The target was a rhodanese domain-containing protein from Pseudomonadota.

Target sequence: MFEEVSSPEAHNILQKSIDVVLIDVRSSMEYEYVGHPVGSIHIPIKEPPGWEILPNFIDNVKSELMKKFPDINDLFSIQILLMCRSGRRSGEAALLLESEGYKNTINIVDGFEGDKDMNGHRSVINGWRFHDLPWEQN

Starting nanobody, numbered sequentially along the chain: EVQLQASGGGLVQPGGSLRLSCAASGITISDVWMSWYRQAPGKQREVVATILDDGSTHYQDSVEGRFTISRDMAKNTVYLQMNSLKPEDTAVYFCNAYNLSDDPKDYWGQGTQVTVSS

All structures and outcomes reported here were predicted by a model, and none was measured experimentally.

The first mutant, Leu100Trp+Pro104Met+Asp106Tyr, altered the binder's CDR3 loop. Leu100 had touched target Glu30 and Trp51 and made a backbone hydrogen bond to Arg85. Pro104 had rested on target Trp51 and Arg89, and Asp106 had contacted Gly50 and Trp51. Predicted binding strength was far lower than for the starting design, which remained the incumbent. The mutant could not be placed reliably, perhaps because three larger side chains crowded target Trp51.

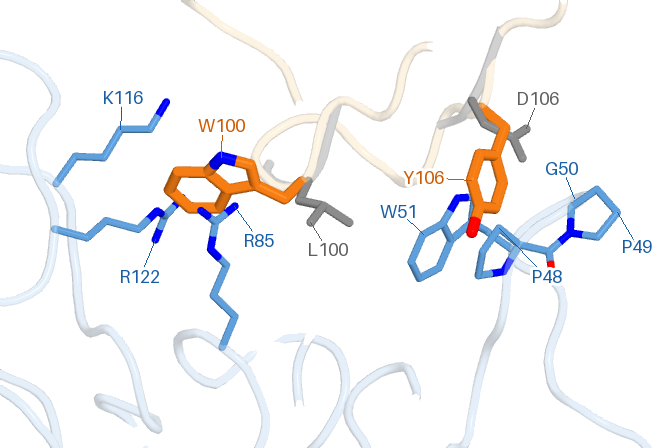
Asp106Tyr and Leu100Trp laid onto the earlier pose, with old side chains gray, new ones orange, and target residues, including Gly50, Trp51 and Arg85, blue. Each close-up shows one of several predicted models, with close polar atoms joined by dashes; the discussion ignores those that don't recur across predictions.

Asp106Asn changed only the aspartate that hydrogen-bonded to the backbone of target Gly50 and lay against Trp51. Computed binding deteriorated sharply versus the incumbent. No dependable pose emerged. Asparagine is similar in size but neutral, suggesting that the original pose relied on the carboxylate, a strong hydrogen-bond acceptor.

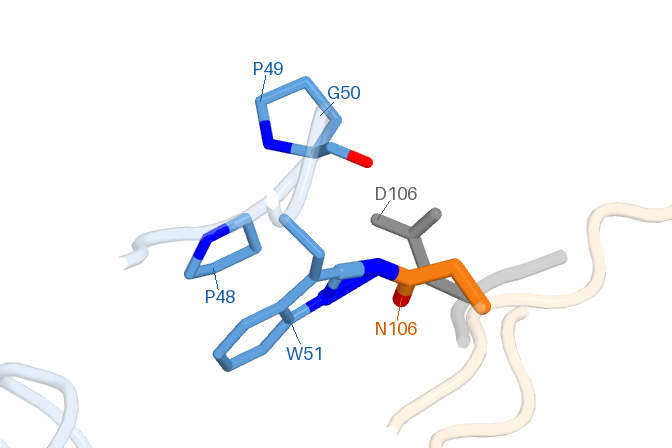
Asp106Asn beside target Pro48, Pro49, Gly50 and Trp51.

Leu100Ile+Asp106Pro replaced two CDR3 residues that both leaned on target Trp51. The pair impaired predicted binding. The pose was uncertain, and although neither replacement was isolated, proline's side chain could not have supplied the hydrogen bond to target Gly50.

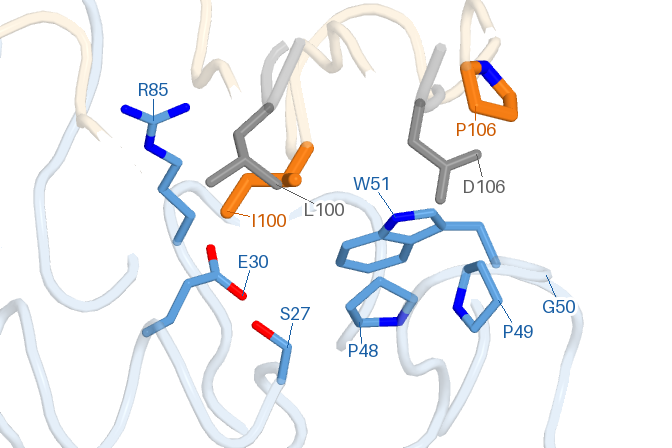
Leu100Ile and Asp106Pro near target Glu30, Gly50, Trp51 and Arg85.

Leu100Lys+Pro104Ile+Asp106Trp exchanged three CDR3 residues clustered around target Trp51. This mutant was expected to bind about as well as the incumbent, which was retained. Its pose differed, however: Lys100 hydrogen-bonded to the backbone of target Ser86 and Val109, Trp106 lay on target Met1 and Phe2, and Ile104 had no consistent partner. The tie therefore said little about what the original site tolerated.

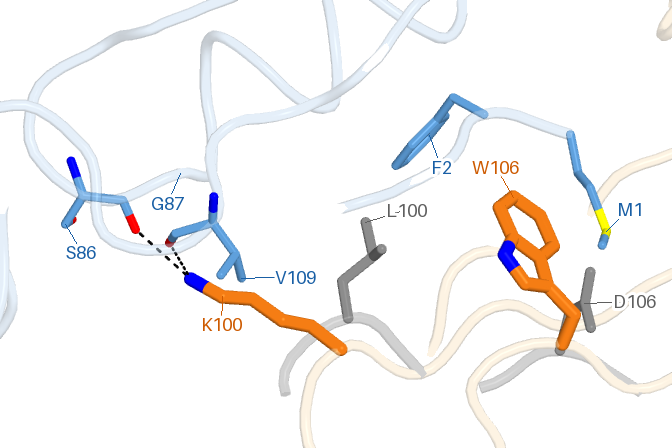
Leu100Lys and Asp106Trp near target Met1, Phe2, Ser86 and Val109, with the old binder laid onto the new pose.

In His58Lys+Asp102Tyr+Asp106Pro, the CDR2 histidine had touched target Tyr33, Asp102 had hydrogen-bonded to target Ser86 and lain against Arg88, and Asp106 had bonded to target Gly50. The change seemed to hurt modelled binding greatly. No trustworthy complex resulted, possibly because two acids were removed and a base added opposite an arginine-rich site.

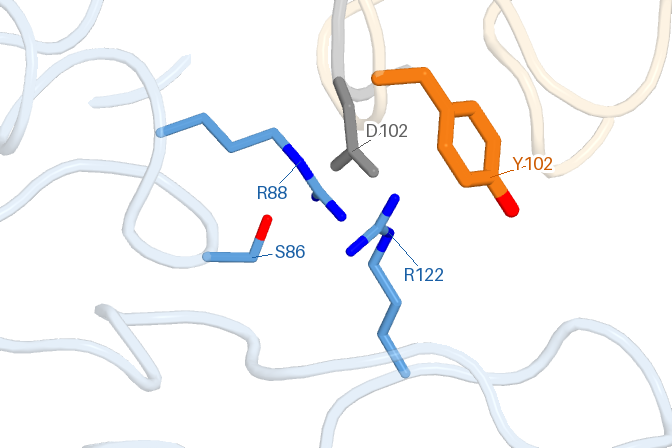
Asp102Tyr with target Ser86, Arg88 and Arg122.

Leu100Ile+Asp106Ser altered residues that had contacted target Glu30 and Gly50, respectively, and shared Trp51. Predicted binding strength was lower than for the incumbent. The mutant lacked a reliable pose; serine can form hydrogen bonds, but may have been too short and uncharged to stand in for aspartate.

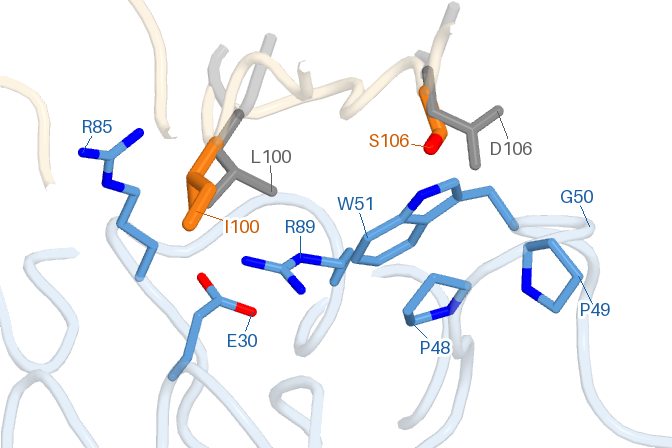
Leu100Ile and Asp106Ser near target Glu30, Gly50, Trp51 and Arg85.

Trp33Phe+Asp53Pro replaced the CDR1 tryptophan covering the target's helical Met29, Glu30 and Val34, and a CDR2 aspartate that grazed target Arg85. Computed binding deteriorated severely. The mutant's placement was unresolved. The smaller ring may have covered the helix poorly, or proline may have distorted CDR2.

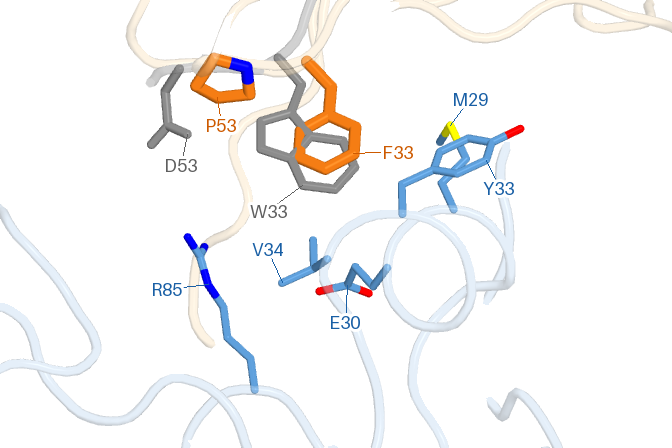
Trp33Phe and Asp53Pro with target Met29, Glu30, Tyr33, Val34 and Arg85.

Thr50Leu+Ser101Asp changed a CDR2 threonine resting on target Tyr33 and a CDR3 serine in marginal contact with target Arg85 and Arg122. The pair improved predicted binding, and this mutant became the incumbent. Leu50 stayed on target Tyr33, while Asp101 formed salt bridges with target Lys116 and Arg122, and binder Asp53 gained one with Arg85. Binder Val47, Asp102 and Trp108 lost their respective contacts with target Met29, Ser86 and Pro49. The new charge pairs plausibly outweighed those losses, though the more hydrophobic leucine may also have contributed.

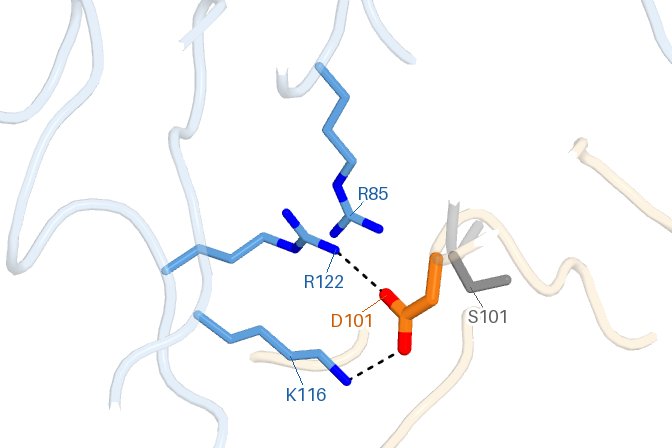
Ser101Asp with target Arg85, Lys116 and Arg122.

Tyr98Met replaced a CDR3 ring lying against target Met29, Pro48 and Trp51. This mutant was expected to bind far better and became the incumbent. Met98 touched target Met29 and Pro48, so no new partner explained the gain. A flexible, nonpolar chain may have fitted this hydrophobic patch better than a rigid ring bearing a hydroxyl.

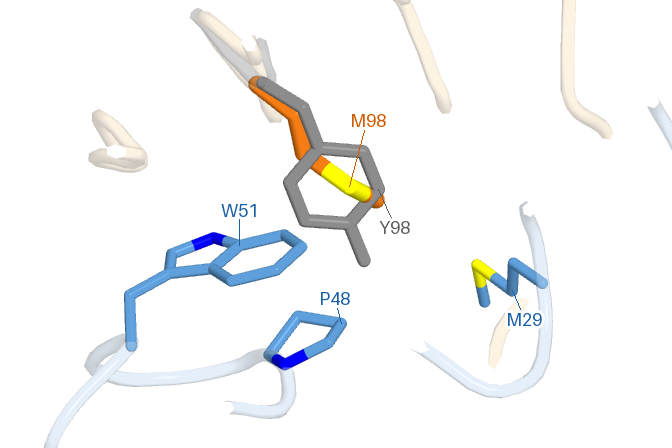
Tyr98Met beside target Met29, Pro48 and Trp51.

Asp102Gln neutralized a CDR3 residue that lay against target Arg88 and formed a salt bridge with it. The change seemed to do little to modelled binding and was not kept. Gln102 only brushed Arg88, and binder Asp101 lost a bridge to target Arg85 present in the incumbent. Both ion pairs were apparently dispensable.

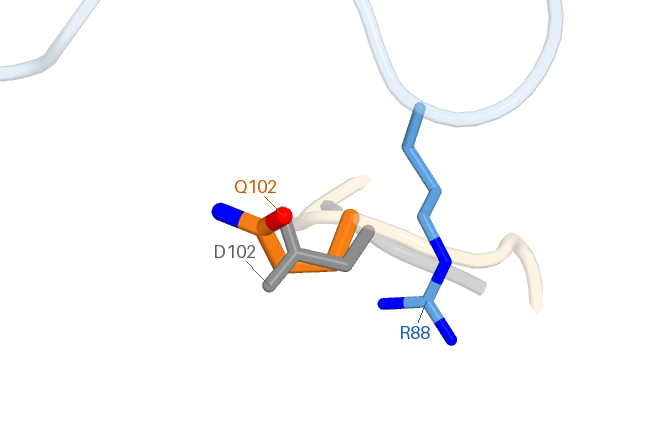
Asp102Gln beside target Arg88.

In Leu52Phe+His58Tyr+Asp101Ala, the CDR2 leucine had skimmed target Tyr33 and Val34, the histidine had rested on Tyr33, and the aspartate had paired with target Arg85, Lys116 and Arg122. Predicted binding strength fell far below the incumbent's. No reliable pose was found. Leaving the basic cluster without its acid was a likely cause, although the two enlarged CDR2 residues could have shared responsibility.

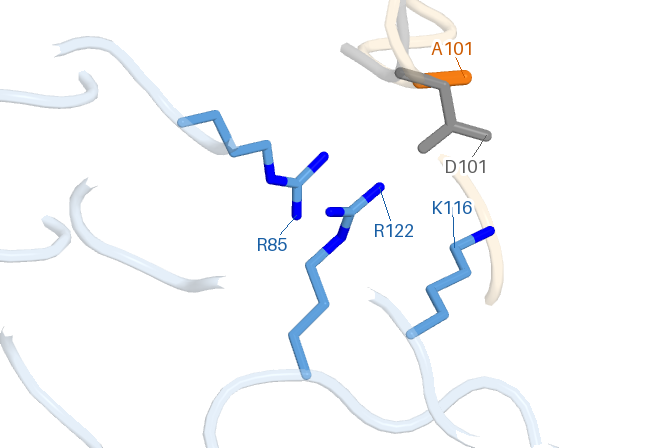
Asp101Ala with target Arg85, Lys116 and Arg122.

Lys105Glu reversed the charge of a CDR3 residue that only grazed target Trp51. Computed binding held steady, and the incumbent stayed. Glu105 was equally peripheral, which probably explained why its charge mattered little.

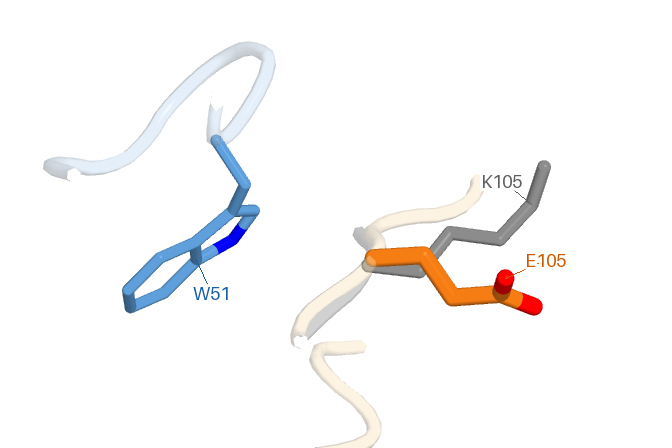
Lys105Glu near target Trp51.

Leu100Tyr put a ring in place of the leucine nestled among target Glu30, Trp51 and Arg85. It strongly impaired predicted binding. Tyr100 still touched Glu30 and Trp51 and kept the backbone hydrogen bond to Arg85, but no longer lay against that arginine. Binder Asp53 and Asp101 both lost their bridges to it, while Asp102 gained one with target Arg122. The bulkier side chain may have disturbed the arrangement around Arg85.

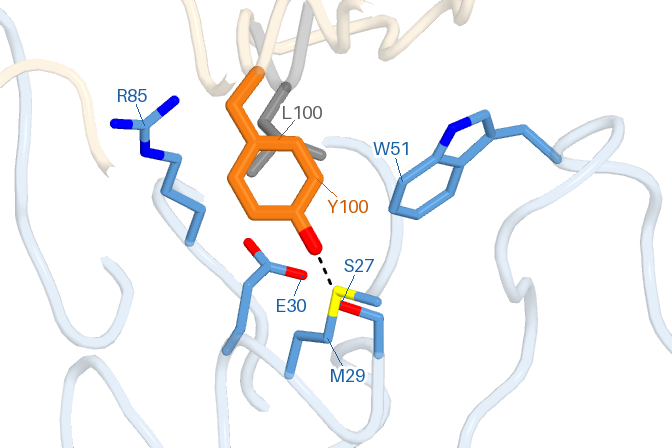
Leu100Tyr with target Glu30, Trp51 and Arg85.

Asp101Tyr+Asp102Glu+Lys105Asn replaced the acid bridging target Arg85, Lys116 and Arg122, the acid paired with target Arg88, and the lysine near target Trp51. This mutant was expected to bind worse than the incumbent. Glu102 preserved its salt bridge and Asn105 remained peripheral, but Tyr101 made only glancing contact with the three basic residues. The missing charge at position 101 was the likeliest reason.

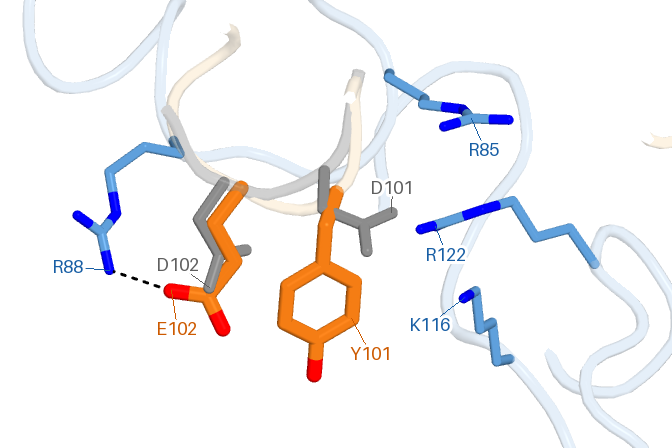
Asp101Tyr and Asp102Glu with target Arg85, Arg88, Lys116 and Arg122.

In Leu100Ile+Pro104Val+Lys105Arg, the leucine had contacted target Glu30, Trp51 and Arg85, the proline had rested on target Trp51 and Arg89, and the lysine had brushed Trp51. The change seemed to help modelled binding, and this mutant became the incumbent. All three new residues kept their predecessors' partners, and binder Asp101 lost its bridge to target Arg85, so the contacts did not explain the gain. The beta-branched isoleucine and valine may have fitted more snugly around Trp51. Leu100Ile had earlier fared poorly only alongside replacements of Asp106, pointing to that aspartate as the source of those losses.

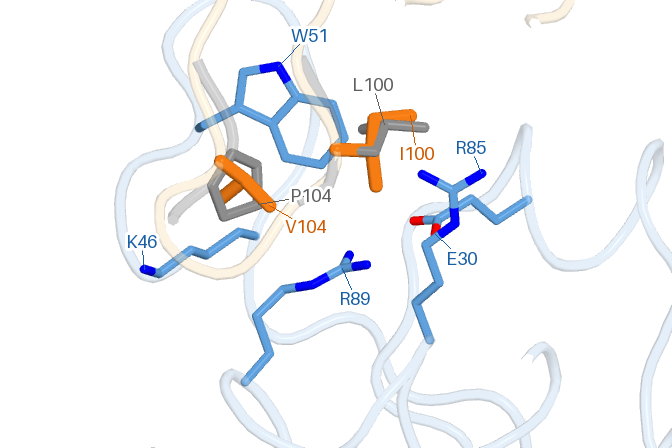
Leu100Ile and Pro104Val with target Glu30, Trp51, Arg85 and Arg89.

Leu50Met+Val104Asp changed the leucine on target Tyr33 and the valine on target Trp51 and Arg89. Predicted binding strength was far lower than for the incumbent. Met50 additionally reached target Met29, and Asp104 formed salt bridges with target Lys46, Arg88 and Arg89, but sat near the like-charged Glu92. Binder Asp101 gave up its bridge to target Lys116 and gained contacts with Arg85, Ser86 and Arg88. Repulsion, the cost of burying a charge against Trp51, or this rearrangement may have outweighed the added bridges.

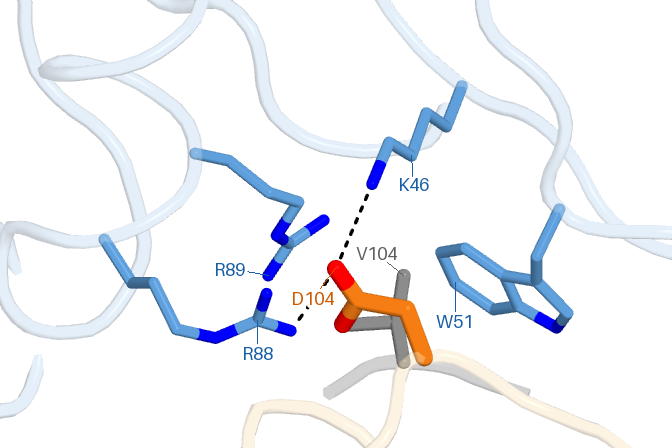
Val104Asp with target Lys46, Trp51, Arg88 and Arg89.

Leu50Phe+Asp102Val+Arg105Lys altered residues that had touched target Tyr33, Arg88 and, faintly, Trp51, respectively. Computed binding deteriorated sharply versus the incumbent. Those contacts persisted, and Phe50 also reached target Met29, which binder Val47 no longer touched. Because positions 102 and 105 had tolerated other replacements, crowding by phenylalanine was plausible, although a penalty for valine beside the charged Arg88 could not be excluded.

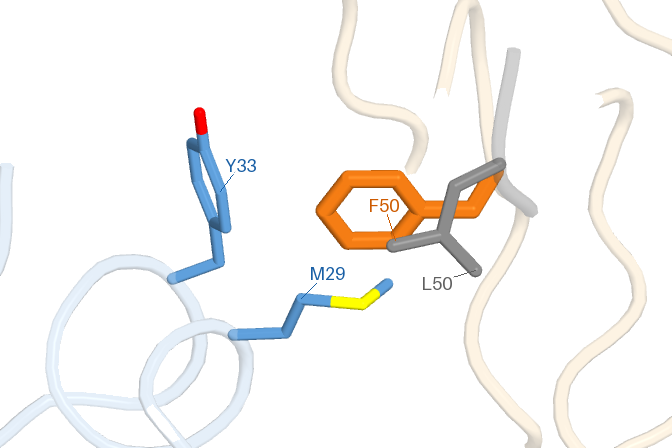
Leu50Phe beside target Met29 and Tyr33.

Asp101Thr+Asp106Asn neutralized the acid paired with target Lys116 and Arg122 and the acid bonded to target Gly50. The pair greatly impaired predicted binding. The complex could not be modelled with confidence. Asp106Asn alone had behaved similarly, so the share due to Asp101Thr was unknown.

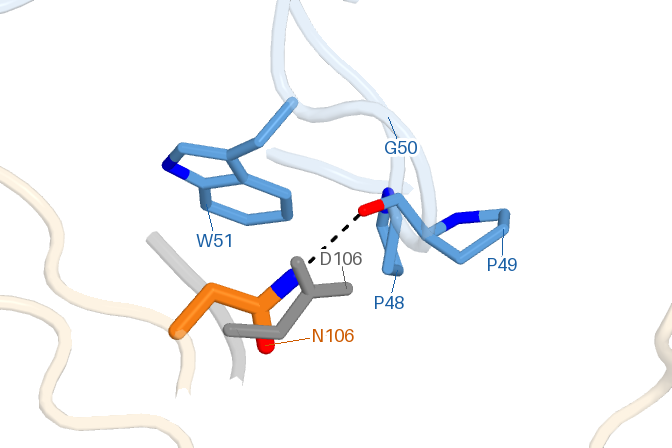
Asp106Asn near target Pro48, Pro49, Gly50 and Trp51.

The best design carried Thr50Leu+Tyr98Met+Leu100Ile+Ser101Asp+Pro104Val+Lys105Arg. It had a confidently modelled interface and was predicted to bind far better than the starting nanobody.

Final sequence: EVQLQASGGGLVQPGGSLRLSCAASGITISDVWMSWYRQAPGKQREVVALILDDGSTHYQDSVEGRFTISRDMAKNTVYLQMNSLKPEDTAVYFCNAMNIDDDVRDYWGQGTQVTVSS

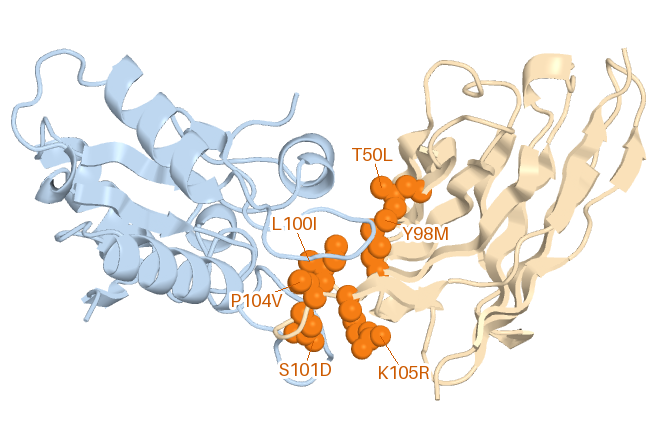
The final complex, with the target pale blue, the binder pale orange and side chains differing from the start as orange spheres.

The predictions favored a binder with medium-sized nonpolar side chains and precisely placed acids. Binder Met98, Ile100 and Val104 surrounded target Trp51, while binder Trp33, Val47, Leu50 and His58 covered the target helix from Met29 to Val34, and Trp108 rested on target Pro49. The preferred acids were Asp106, bonded to the backbone of target Gly50, and Asp101, paired with target Lys116 and Arg122, with Asp53 also engaging target Arg85. Binder position 102 accepted glutamine, and position 105 accepted either charge. In this pose, the predictions disfavored tyrosine at 98 or 100 and the loss of Asp106. On the less direct evidence of combined replacements, they also disfavored removing Asp101, shrinking Trp33, placing a longer or aromatic side chain at 50, and introducing an acid at 104, even one that added salt bridges.